Side-chain swaps in a nanobody designed against nodulation protein L

The target was bacterial nodulation protein L: MKTNYQRFLDGEYCNRLDPEVLEMMVQTKRLLARFNATDIADGEIRADILRQMLGSIGKHSNININFTCQCGKHIFIGEKTIVNMNCTFLDENIIHIGNQVLIAPNVQLYTATHPILPQERFIGDWDENSGELFFRTRALPITIGDCAWIGGGAIILPGVTIGENAVIGAGSVVTHSIPANCVAVGNPCRVIRKLK

The starting binder was a nanobody (VHH): QVQLQESGGGLVQAGGSLRLSCAASGSTFPFHLMGWYRQAPGKQRELVAAIYRAGIANYANSVKGRFTISRDNAANTVYLQMNSLKPEDTAVYYCNVLQYVSADERYDYWGQGTQVTVSS

Residues were numbered sequentially along each chain, without an antibody numbering scheme. The binder's CDR1 lay against target P141, T143, T161 and S177 to P179. CDR2 met the hydrophobic target residues L9, F76 and I94, along with Q6 and D10, while CDR3 formed backbone hydrogen bonds with target P158 and S177. All structures and shifts in binding were computed, and none was checked by experiment. Each mutant was built on the best design so far, called the template.

The first mutant combined H32→L and L33→F in CDR1, where H32 rested on target P141 and L33 grazed target D10. It came out far behind in the prediction. No reliable binding pose emerged, so contacts could not show which swap was responsible.

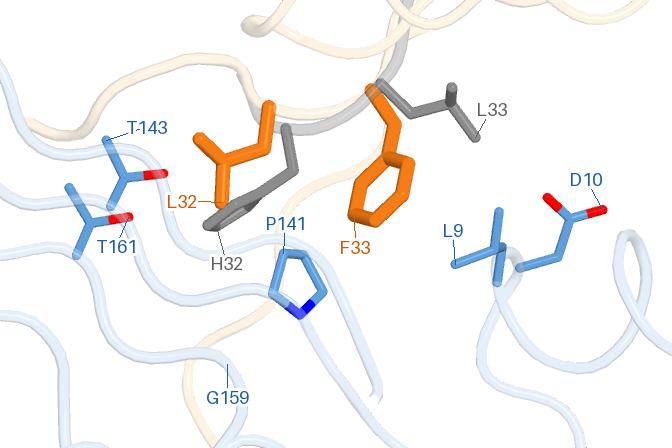
H32→L and L33→F overlaid on the template pose near target L9, D10 and P141, with old side chains gray, new ones orange and target residues blue. Dashes in these pictures mark polar contacts in a single prediction; the description keeps to bonds found in a majority of the models.

Y52→R in CDR2 was paired with S102→V in CDR3. Y52 had lain against target L9 and I94 and hydrogen-bonded to D10, while S102 touched target H176. The prediction put this mutant far behind, with no dependable pose. Arginine may have suited the hydrophobic patch poorly, although its effect was not isolated.

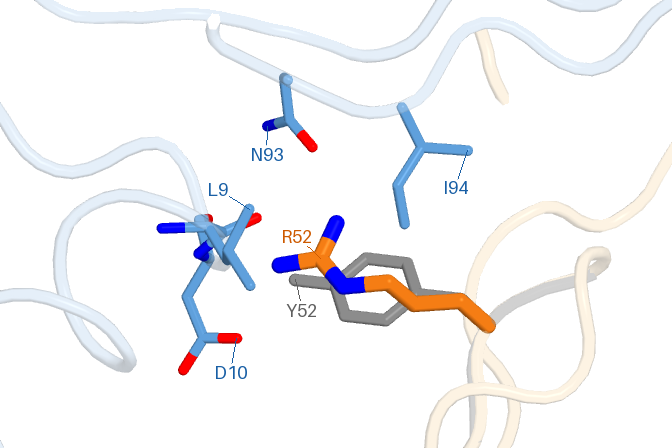
Y52→R overlaid on the template pose near target L9, D10 and I94.

F29→Y added a hydroxyl to the CDR1 ring that sat against target T161, S177, I178 and P179. The mutant came out behind in the prediction and could not be placed with confidence. The hydroxyl perhaps lacked room or a hydrogen-bond partner.

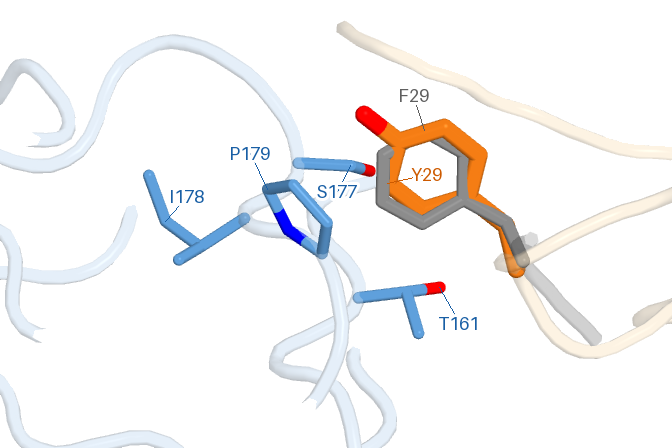
F29→Y beside target T161, S177, I178 and P179.

In CDR2, A54→V enlarged a residue that touched target F76. This swap came out far ahead in the prediction and entered the template. Valine kept F76 and also reached target I94 and H96, suggesting that its branched side chain filled a largely nonpolar space that alanine had left open.

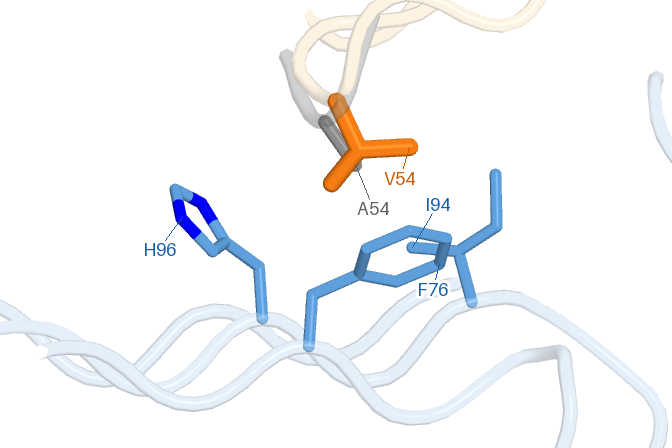
A54→V beside target F76, I94 and H96.

The neighbouring swap R53→F replaced an arginine resting on target H96. It came out about level in the prediction and was not kept. Phenylalanine touched the same histidine, so this contact apparently did not require a positive charge.

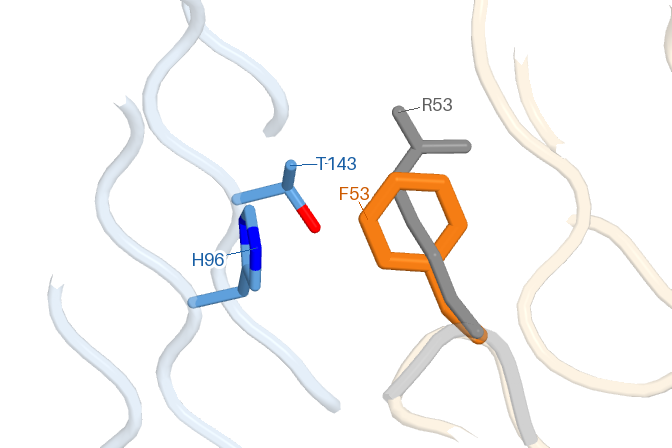
R53→F beside target H96 and T143.

Y52→M replaced the tyrosine that spanned target L9, I94 and D10. In the prediction it fell behind the template. Methionine retained both hydrophobic contacts but lost the hydrogen bond to D10, which suggested that the tyrosine hydroxyl contributed something nonpolar bulk could not supply.

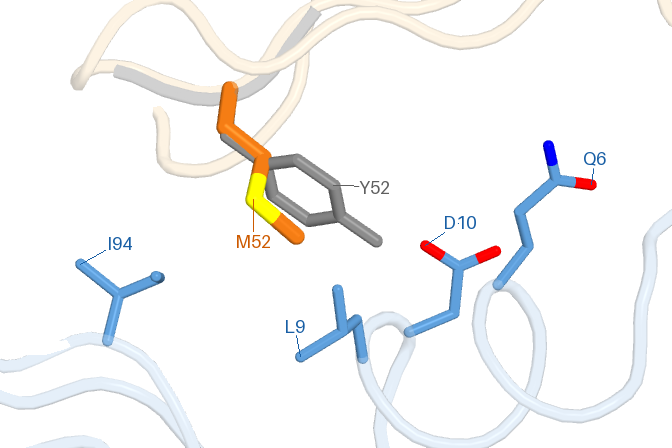
Y52→M beside target Q6, L9, D10 and I94.

F29→N and S102→R together altered the ring lying on target T161 and S177 to P179 and the serine beside target H176. The pair came out far behind in the prediction. R102 gained a hydrogen bond to H176, but N29 only brushed T161 and S177, and binder Y100 lost target G159. The loss of aromatic packing plausibly outweighed the new bond.

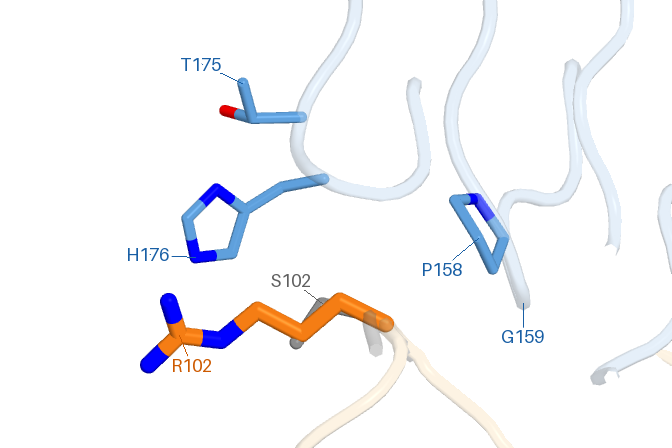
S102→R beside target P158, G159, T175 and H176.

Another mutant joined R53→W, at the contact with target H96, to E105→P, at a CDR3 position that skimmed target H176. It finished far behind in the prediction, without a trustworthy pose. Tryptophan may have been too bulky, or proline may have distorted the loop.

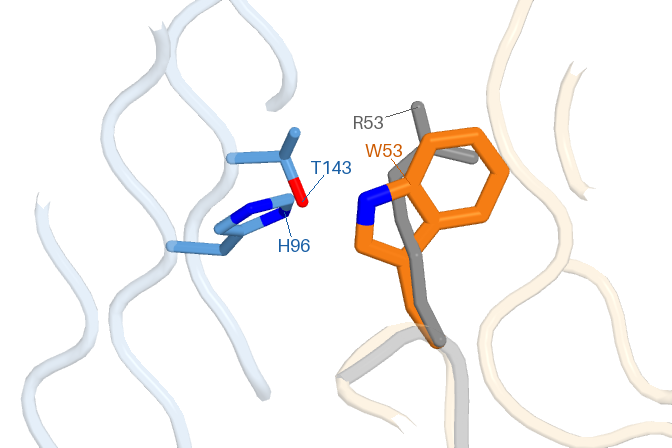
R53→W overlaid on the template pose near target H96 and T143.

H32→T was combined with I56→F in CDR2. H32 had rested on target P141, and I56 lightly touched target F76 and I94. The prediction left the mutant far behind. T32 kept P141, F56 settled against I94, and binder Y52 gained a hydrogen bond to the target L9 backbone. However, binder L47 lost target K2 and binder N58 lost its hydrogen bond to target Q6, possibly because the nanobody had shifted.

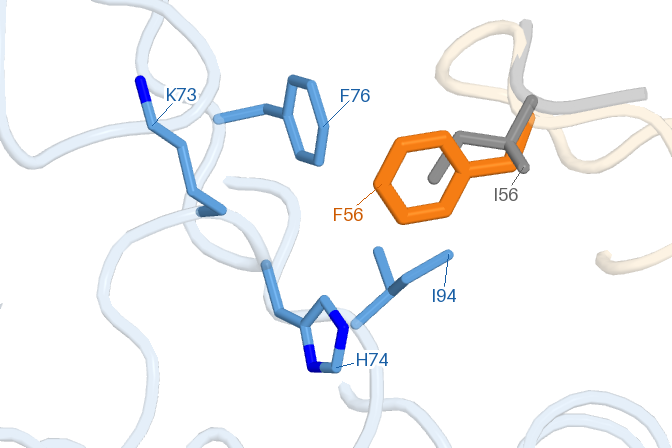
I56→F beside target K73, H74, F76 and I94.

F29→T and Y52→L removed two rings, the first from target T161 and S177 to P179, the second from target L9, D10 and I94. This mutant came out far behind in the prediction. T29 made no lasting contact, L52 retained only I94, and binder P30 lost target T161. The smaller side chains seemed unable to cover either patch.

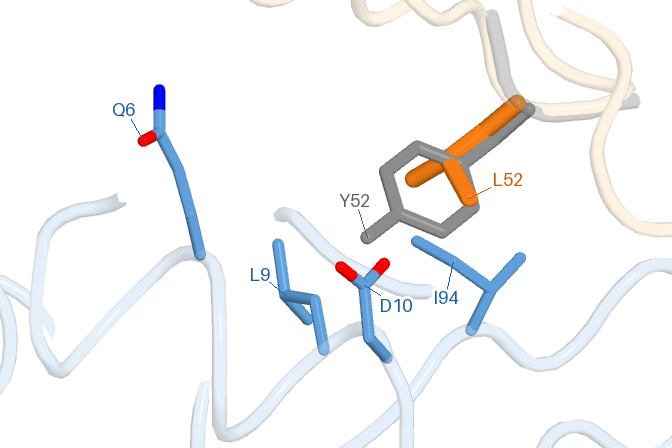
Y52→L beside target Q6, L9, D10 and I94.

L98→G removed a CDR3 side chain that only grazed target D10. The mutant came out behind in the prediction, and glycine made no persistent contact. So small a loss explained little, and leucine may also have supported the loop's shape.

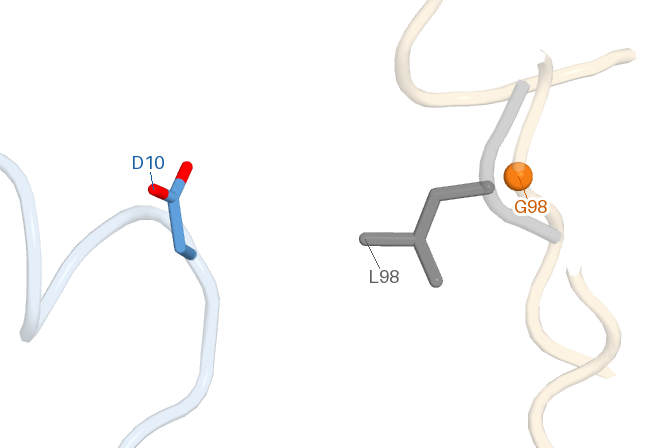
L98→G beside target D10.

V54→S placed a small polar residue where valine met target F76, I94 and H96. It fell far behind in the prediction and yielded no reliable pose. Taken with the alanine comparison, this suggested that the position needed nonpolar bulk.

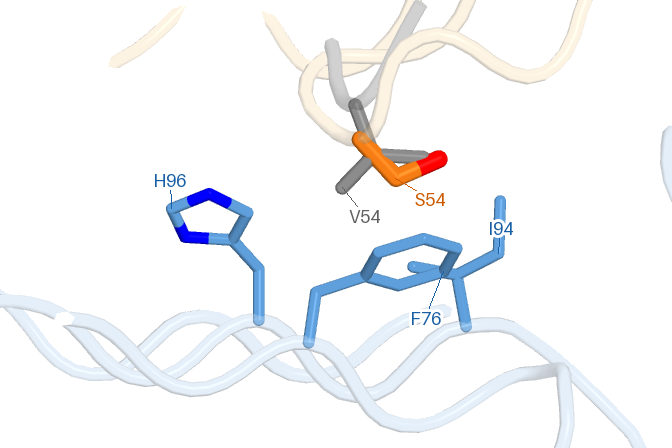
V54→S beside target F76, I94 and H96.

P30→R in CDR1 accompanied Y100→L in CDR3. P30 had touched target T143 and T161, while Y100 lay against target L140, P141 and G159 and hydrogen-bonded to the D10 backbone. In the prediction the pair came out far behind, and its placement was uncertain. Losing either proline's rigidity or tyrosine's ring and hydroxyl could have been responsible.

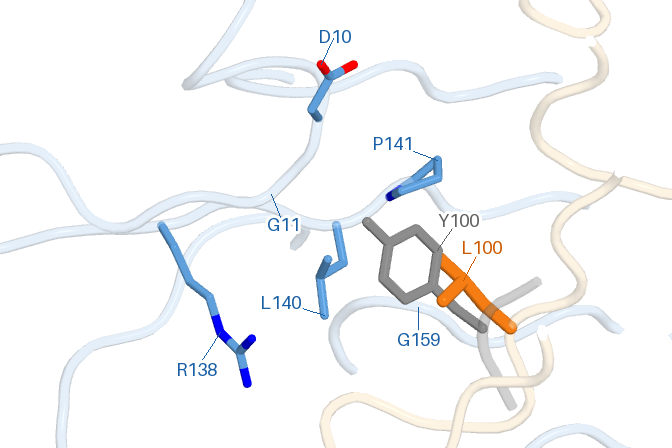
Y100→L beside target D10, L140, P141 and G159.

T28→S in CDR1 was made with A103→E in CDR3. T28 had no stable target contact, and A103 shared a backbone hydrogen bond with target P158. The mutant came out ahead in the prediction, and both swaps joined V54 in the template. S28 remained unengaged, whereas E103 kept the P158 bond, hydrogen-bonded to target T113, lay against T113 and L140, and bonded through its backbone to target R138. Binder Y37 gained a hydrogen bond to target K2, while binder Y100 lost target G159. Glutamate's reach and polar tip offered the likelier explanation, although neither swap was tried alone.

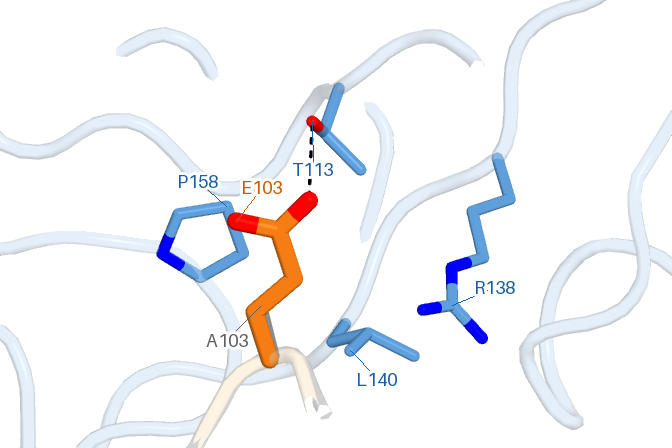
A103→E beside target T113, R138, L140 and P158.

I56→V and S102→G shortened one residue that brushed target F76 and I94 and another that rested on target H176. The prediction placed this mutant behind. V56 grazed only F76, and G102 exchanged H176 for faint contacts with target L140, P158, G159 and T175. A new salt bridge from binder D104 to target R138 apparently did not offset the looser packing.

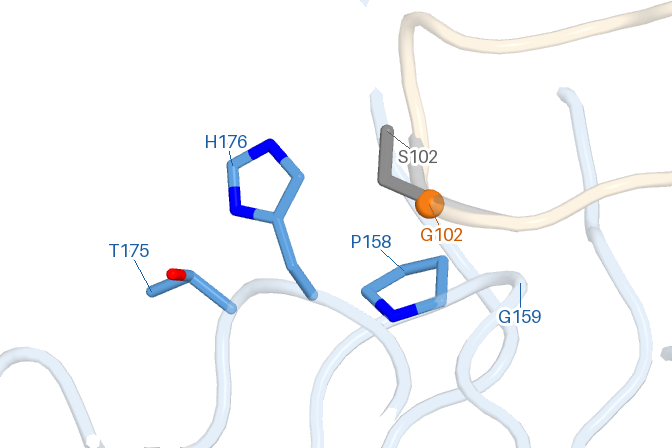
S102→G beside target P158, G159, T175 and H176.

F31→D changed a CDR1 residue with no lasting target contact, alongside R53→F, where arginine skimmed target H96 and T143. The combination came out far behind in the prediction. F53 rested on H96, binder I56 closed on target F76 and I94, and binder Y52 bonded to the target L9 backbone. Yet binder P30 lost T143, and binder H32 and Y37 lost hydrogen bonds to target L9 and K2, respectively. Since R53→F had been neutral on an earlier template, F31→D was the likelier cause, perhaps by unsettling CDR1.

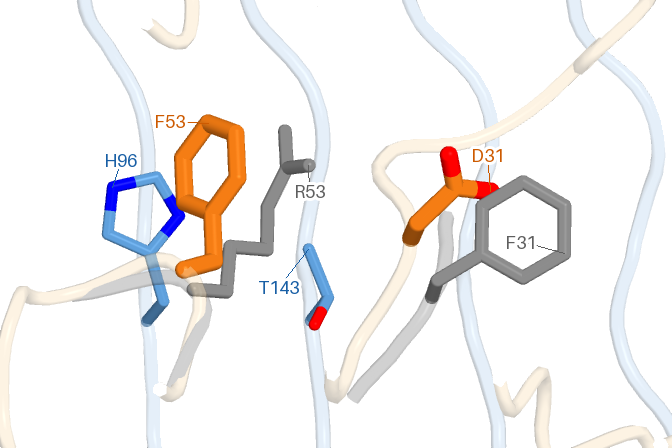
R53→F and F31→D, with target H96 and T143.

The best design overall carried T28→S, A54→V and A103→E, and came out far ahead of the start in the prediction, with a confidently modelled interface: QVQLQESGGGLVQAGGSLRLSCAASGSSFPFHLMGWYRQAPGKQRELVAAIYRVGIANYANSVKGRFTISRDNAANTVYLQMNSLKPEDTAVYYCNVLQYVSEDERYDYWGQGTQVTVSS

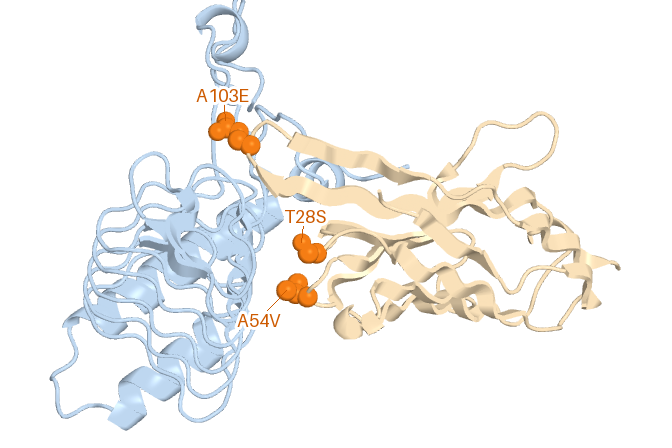
The whole final complex, with the target pale blue, the binder pale orange and side chains that differ from the start as orange spheres.

The predictions favored a binder that engaged this target through all three loops. In CDR1, they favored phenylalanine at 29 against target T161 and S177 to P179, with P30 and H32 alongside. In CDR2, they favored tyrosine at 52, combining packing on target L9 and I94 with a hydrogen bond to D10, and a branched nonpolar valine at 54 against target F76, I94 and H96. In CDR3, the preferred design held Y100 against target L140 and P141, S102 against target H176, and glutamate at 103 reaching target T113, with backbone bonds to target P158 and S177. The predictions argued against serine at binder position 54, an added hydroxyl at 29, methionine at 52 and glycine at 98. Less directly, paired swaps counselled against removing the binder's aromatic rings at 29, 31 and 100, even where, as at 31, the ring made no steady contact with the target.